Editing a minibinder against a bacterial phosphotransferase IIB subunit

Our target is the lactose/cellobiose-specific IIB subunit of a bacterial phosphotransferase system, the machinery that couples sugar uptake to phosphorylation.

Here is the target sequence: MKKILVACGTGMATSTMISEKIKGILEEKGIDCVINQCILSEIASNASNVDLIVTSMRVDEEYNAPVLLGTAFLTGINEEEATEKLLEILS

And here is the starting design, an 88-residue minibinder: DDDDDDAIIDELIALLRSYRKRFRELAKTTSDKDRRTELENMISEARLFIEALEEVMARDDEDAEKIRARAKRNASRFIYVLYKALKQ

Structure prediction before any mutation:
């Protein structure tokens, strides 16, 4: 069971767009996951015990989990490269 | 048809630029700090969609049609988010 935190500015709809895409990718690969969503300012308080943090914008802070910029999952371009990185991190 | 597709993408870019301008104006008059931050984040997210649409207009590879369709759909979903945000 992989635990993923998706963090966007303030738009829960945009974090849902990213979350839907990631869930579809992982389901296709047979990887069980739980996806939680938060705003960027709440990453530190929500990042305990997660395998990956995916963000809609660059963040400079370091956390207890790897951070992946997820703009490709939001916009729909360069998804193949982003998927490759996603799967590498979760392997 | 390529010409129709480029026209649609140009319209989406123009609409996104129009929302960014409206949100910048609203942010200048909004006294609530949390609301102003939300507007600024949406302005930044809209730029990501504009850049994506501009990139797909330049794509000419085997996957260009699929990627253009995906980018248009995602931008359209995001524009609906912006529309709803104006009602707040």
């Amino acid at each position: 069971m992989k635990k993923i935190l998706v963090a966007c500015g303030t738009g829960m709809a945009t974090s849902t767009m990213i979350s839907e895409k990631i869930k579809g990718i992982l389901e296709e690969k047979g990887i069980d996951c739980v996806i939680n969503q938060c705003i960027l300012s709440e990453i530190a308080s929500n990042a305990s015990n997660v395998d990956l943090i995916v963000t809609s914008m660059r963040v400079d802070e370091e956390y207890n989990a790897p951070v992946l910029l997820g703009t490709a999952f939001l916009t729909g371009i360069n998804e193949e490269e982003a998927t490759e990185k996603l799967l590498e991190i979760l392997s | 048809d390529d010409d129709d597709d480029d026209a649609i993408i140009d319209e989406l870019i123009a609409l996104l630029r129009s929302y960014r301008k409206r949100f910048r104006e609203l942010a200048k008059t909004t006294s609530d700090k949390d609301r102003r931050t939300e507007l600024e984040n949406m302005i930044s997210e809209a730029r990501l969609f504009i850049e994506a649409l501009e990139e797909v207009m330049a794509r000419d590879d085997e996957d260009a049609e699929k990627i253009r369709a995906r980018a248009k759909r995602n931008a359209s979903r995001f524009i609906y988010v912006l529309y709803k945000a104006l009602k707040q």

The site on the target includes a small, polar patch around G9, T10, T14 and S56, the greasy side chains of M17 and M57, an acidic E20, and a stretch from T71 to I77 rich in nonpolar surface. The binder faces it with its second and third helices. All structures and binding effects here are computed, and none has been tested experimentally. Each trial edits the running best, initially the starting design, and residues are the binder's unless I assign them to the target.

Trial 1 combines M42V, L48M and F78L, and the prediction is a large loss for binding. Beforehand, M42 grazes the target's T10, L48 rests on its T71, and F78 lies against its T14. The variant cannot be placed reliably on the target, so we have no new contacts to inspect. Losing the broad aromatic face at 78 may matter, but we cannot separate the edits.

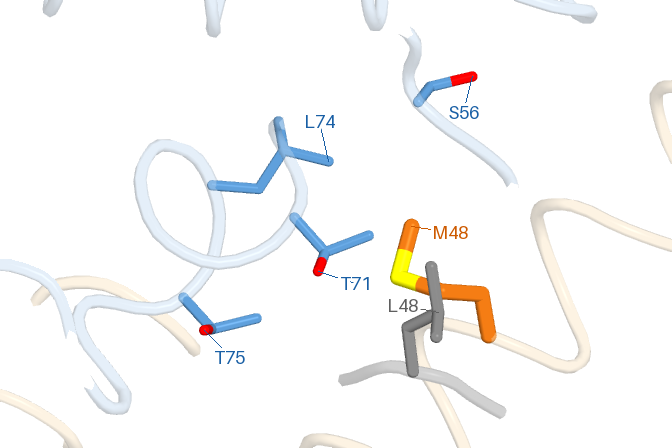
L48M is shown with the old side chain in gray, the new one in orange, and target residues S56, T71, L74 and T75 in blue. Throughout, dashed lines are the polar contacts of just the one model drawn; only those that persist from model to model count as bonds in the text.

In trial 2, the M42S, L48I, K72I variant is predicted to gain affinity. Where methionine only brushed the target's T10, S42 makes a hydrogen bond, a natural pairing of small polar residues. I48 keeps leucine's contact with target T71, and position 72 has no lasting contact either way. Nearby, S44 meets target M57, while E45 shifts from the target's T14 to its G9 and the backbone of its T10. A closer fit to this loop may explain the gain, although R70 loses a salt bridge to target E80. All three edits carry forward.

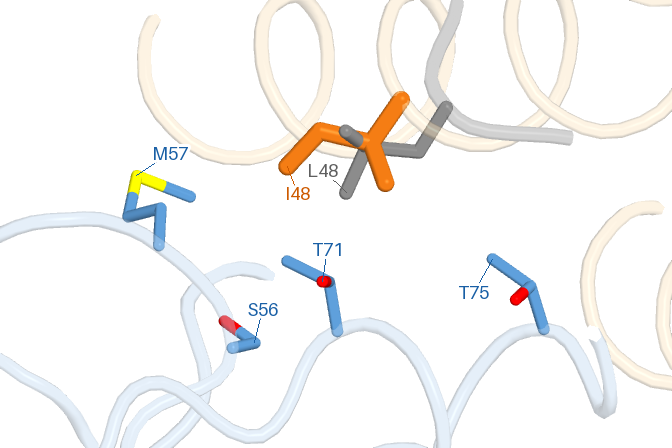
L48I appears beside target residues S56, M57, T71 and T75.

Trial 3, with E38Y, R59H and F78H, is likely a major setback. E38 and the loop residue R59 only skim the target, whereas F78 now sits against target T10. No dependable arrangement emerges for the variant. Histidine, smaller and more polar, may be a poor substitute for that phenylalanine, though the other edits could contribute.

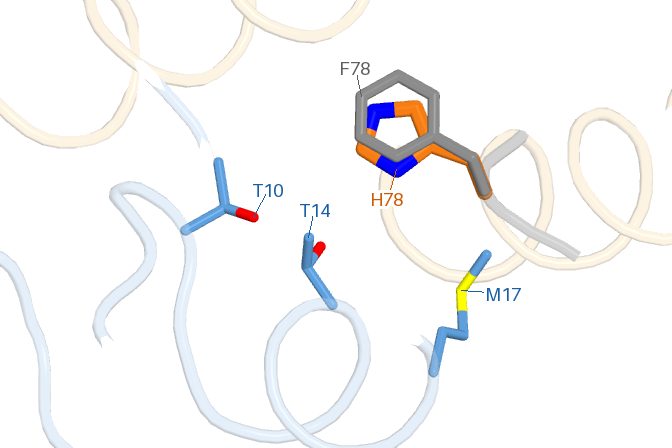
F78H is drawn with target residues T10, T14 and M17.

In trial 4, the binder bearing R70T and A71I is predicted to outperform the running best. On the third helix, R70 had a salt bridge to target E79 and a hydrogen bond to the backbone of target G76, while A71 touched target I77. Both new side chains settle on the target's T75 instead. E45 also gains a hydrogen bond to target T14, which F49 now contacts too. Compact, branched packing and these adjustments seem to outweigh the lost polar contacts. We keep both edits.

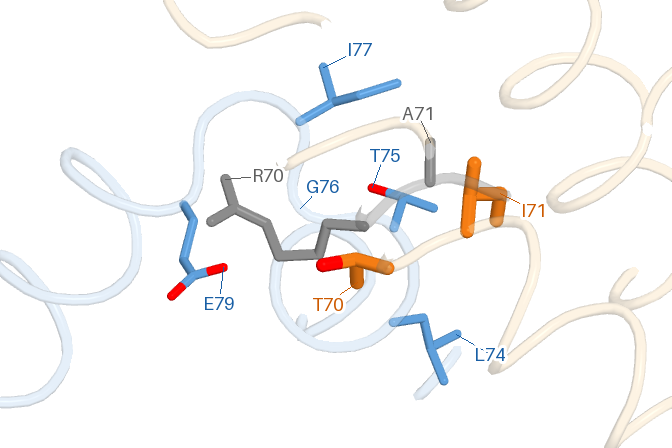
R70T and A71I are shown near target residues T75, G76, I77 and E79.

Trial 5 brings E38Q, I48Y, T70M and N74M, and predicted binding weakens sharply. The variant finds no convincing position. Tyrosine may be too large where I48 fits against the target's M57 and T71, and methionine cannot reproduce the hydrogen bond from N74 to the backbone of target L74. The contacts of E38 with target I39 and of T70 with target T75 are also at stake.

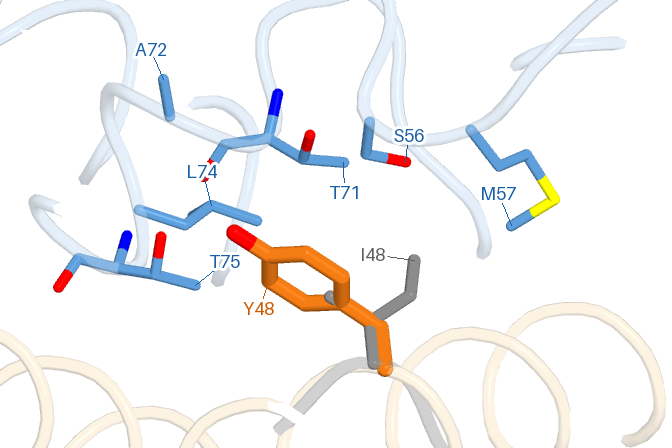
I48Y, laid onto the earlier design's pose, appears with target residues M57, T71 and T75.

In trial 6, the E45Q, N74K mutant is expected to bind far less avidly than the running best. E45 hydrogen-bonds to the target's G9 backbone, T14 and S56. A carboxylate suits such a cluster of donors, whereas glutamine drops the charge and swaps an acceptor for a donor. Lysine, meanwhile, puts a long, charged chain where N74 meets the target's M17 and L74 backbone. Either could explain why no reliable complex emerges.

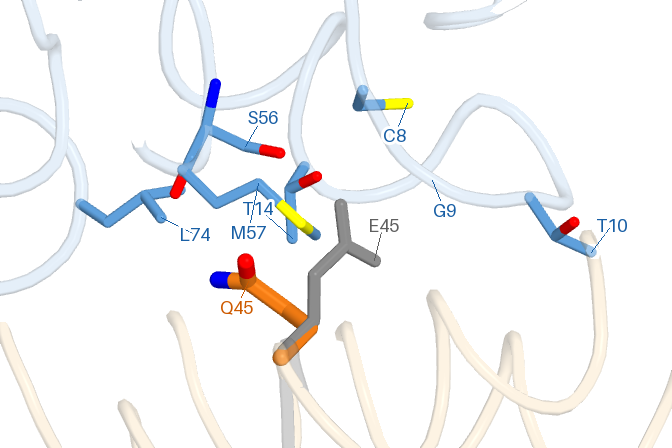
E45Q, laid onto the earlier design's pose, is shown among target residues G9, T10, T14 and S56.

Trial 7 makes A52I, I71H, R77H and V81Y, a large predicted loss for binding. In the running best, A52 and I71 lean on target T75, V81 touches target A13, and R77 lies along target M17 while pairing with target E20. The variant's placement is uncertain, so crowding at 52 and 81, added polarity at 71 and a lost salt bridge are only candidate causes.

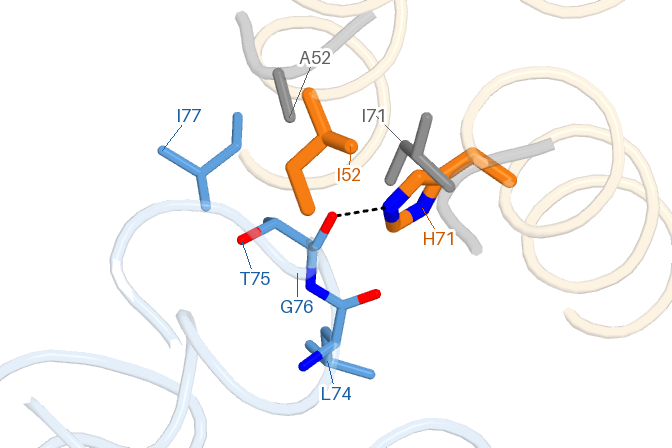
I71H and A52I appear with target residues L74, T75, G76 and I77.

In trial 8, the E38Y, S42A, I48F, A52P variant is predicted to lose much of its affinity. Residue 38 moves from the target's I39 to its T10, while the other edited positions keep their partners. S44 leaves target M57, and E55 leaves target I77. These modest shifts hardly explain so large a drop. Proline may strain the second helix, since it lacks the backbone hydrogen that helical bonding needs.

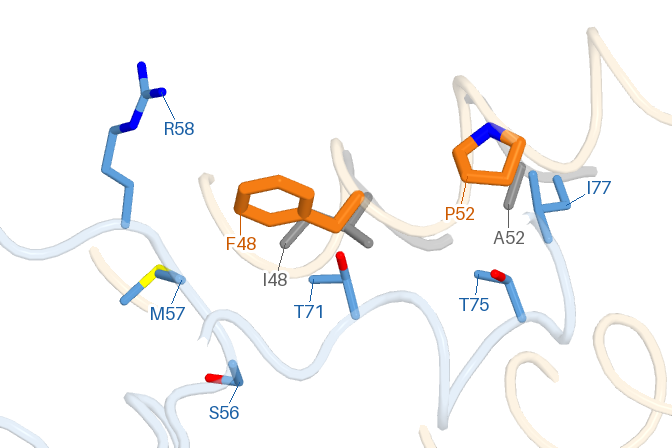
I48F and A52P are drawn beside target residues M57, T71, T75 and I77.

Trial 9, with N41S, S44E and F49N, is likely a severe setback. N41 and S44 both sit against target M57, and F49 covers the target's T14 and L74. No trustworthy fit is found afterward. Plausibly, shortening 41, putting charge beside a methionine and removing an aromatic ring together undo the second helix's packing.

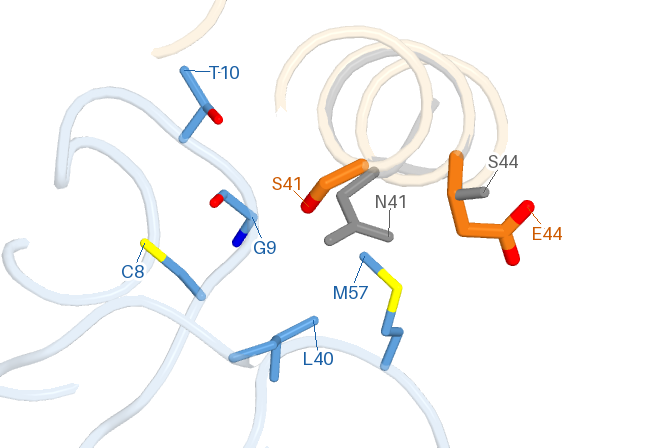
N41S and S44E, laid onto the earlier design's pose, are shown with target residues G9, T10 and M57.

In trial 10, the binder bearing R24K, A52G, D63G and A85I is predicted to beat the running best. Positions 24 and 63 have no persistent target contact before or after. G52 gives up alanine's contact with target T75 and just brushes target I77, I85 grazes target T10, and T70 eases off target T75. The contacts do not explain this gain. All four edits carry forward.

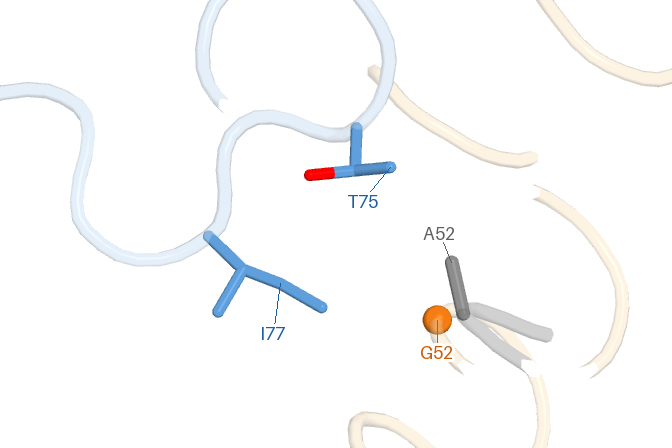
A52G is shown next to target residues T75 and I77.

With trial 11's F49A, T70V and L82M, modeled binding weakens greatly. T70 and L82 have only glancing contacts, but F49 presses on target L74. The variant has no well-defined position. Removing the ring at 49 is the natural suspect, consistent with trial 9, although neither trial isolates it.

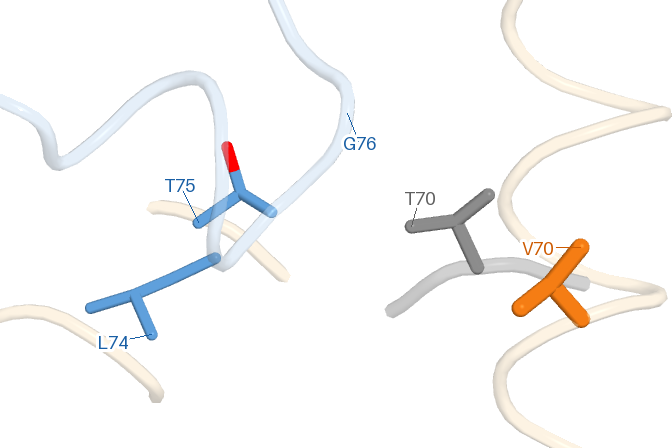
T70V, laid onto the earlier design's pose, appears beside target residues L74, T75 and G76.

In trial 12, the S44F, R77K, F78S mutant is expected to bind much less avidly. F44 reaches the target's T71 as well as its M57. But K77, while still on target M17, lacks the salt bridge to target E20, and S78 abandons phenylalanine's contacts with the target's T10 and T14. Hydrogen bonds from S42 to target T10 and from E45 to the backbone of target G9 also vanish, suggesting a looser hold on that loop.

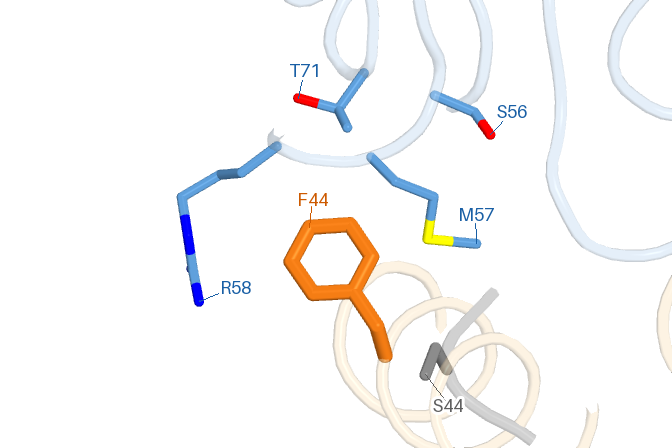
S44F is drawn with target residues S56, M57, R58 and T71.

Trial 13 combines D1S, V56L and I67A, a predicted gain for binding. Position 1 has no steady contact either way. L56 keeps valine's contact with target I77, while A67 retains target G76 and adds target I77. T70 returns to target T75. Lengthening one side chain while trimming another may let this loop nestle between the helices. This becomes the running best.

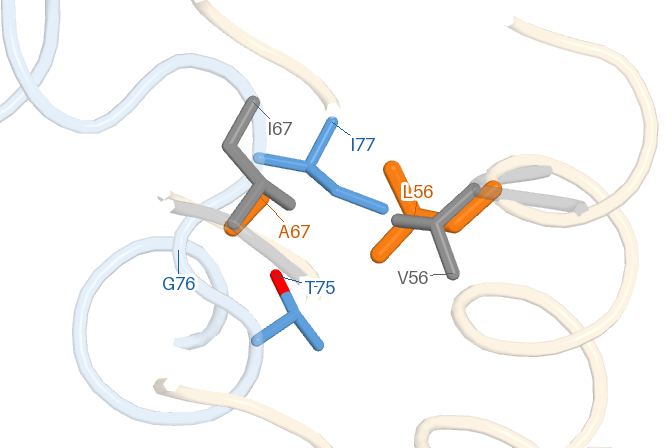
I67A and V56L are shown with target residues T75, G76 and I77.

Trial 14, with I8A and I71V, is likely a wash. Position 8 does not engage the target, and valine preserves isoleucine's contact with target T75, though A67 slips off target I77. Either branched side chain seems adequate at 71. The running best stays as it is.

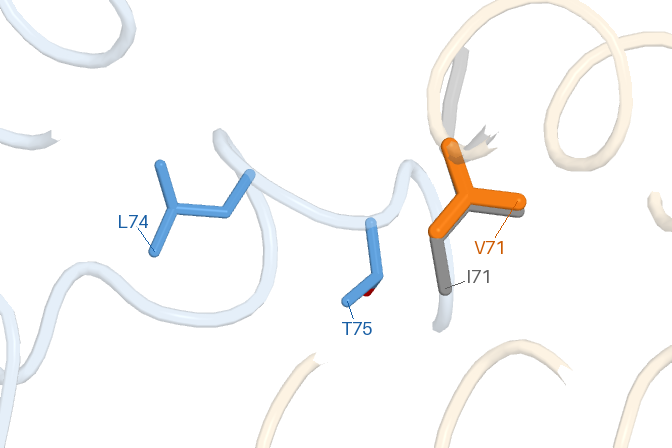
I71V appears beside target residues L74 and T75.

In trial 15, the binder bearing I48V and L82F is predicted to fall far short of the running best. I48 spans the target's M57 and T71, while L82 scarcely reaches its T10. Valine may be too short, or phenylalanine too bulky, but without a credible complex we cannot tell.

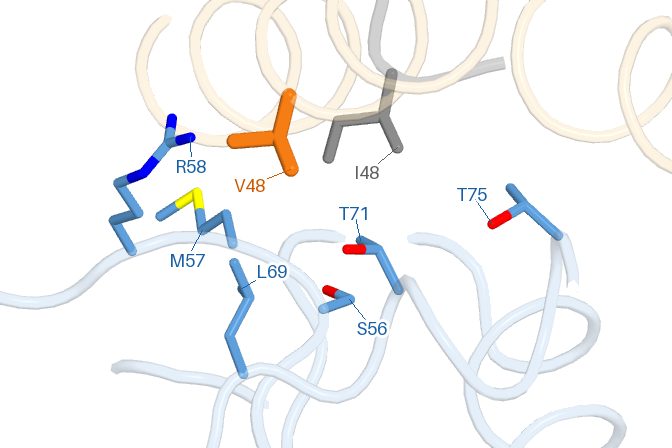
I48V is shown among target residues S56, M57, T71 and T75.

With trial 16's S44T, L56A, R59W and R77K, predicted binding weakens. T44 stays on target M57, but A56 hardly reaches target I77, W59 loses arginine's faint contact there, and A67 comes away from that loop. F49 leaves target T14, and K77 again keeps target M17 without pairing with target E20. Thinner packing and the missing salt bridge probably both contribute.

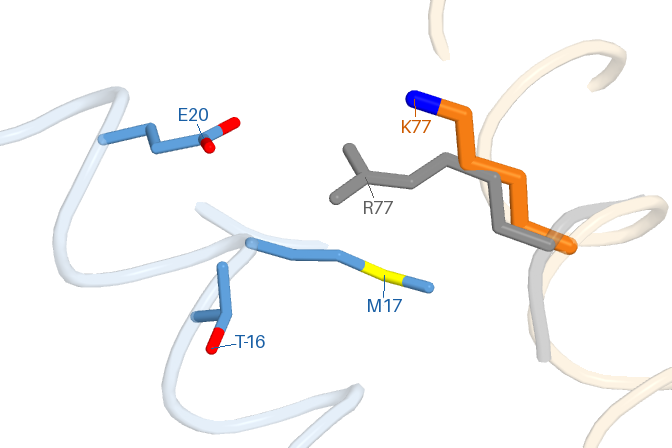
R77K is drawn with target residues T16, M17 and E20.

The best design overall is therefore that of trial 13, which accumulates the edits of trials 2, 4, 10 and 13 and is predicted to bind far better than the start, with a confidently modeled interface.

Here is its sequence: SDDDDDAIIDELIALLRSYRKRFKELAKTTSDKDRRTELENSISEARIFIEGLEELMARDDEGAEKARATIIRNASRFIYVLYKILKQ

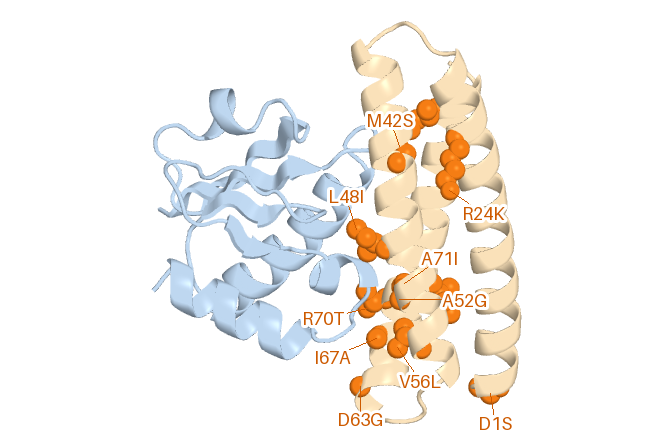
The whole final complex shows the target in pale blue, the binder in pale orange, and side chains that differ from the start as orange spheres.

So what does this target want? Because the edits come in groups, each preference is an inference. At the polar patch, the predictions favor glutamate at 45, hydrogen-bonding to the target's G9 backbone, T10, T14 and S56, supported by small polar residues at 41, 42 and 44. Around it, they favor isoleucine at 48 against the target's M57 and T71, and phenylalanines at 49 and 78 over its T14. Asparagine at 74 suits the backbone of target L74, arginine at 77 reaches target E20 where lysine does not, and valine at 81 covers target A13.

Along the target's T75 to I77, they favor close packing from leucine at 56, alanine at 67, threonine at 70 and isoleucine or valine at 71, with a tiny residue at 52. They argue against shrinking the phenylalanines, neutralizing 45, putting aromatic rings at 44 or 48, and placing proline in the second helix.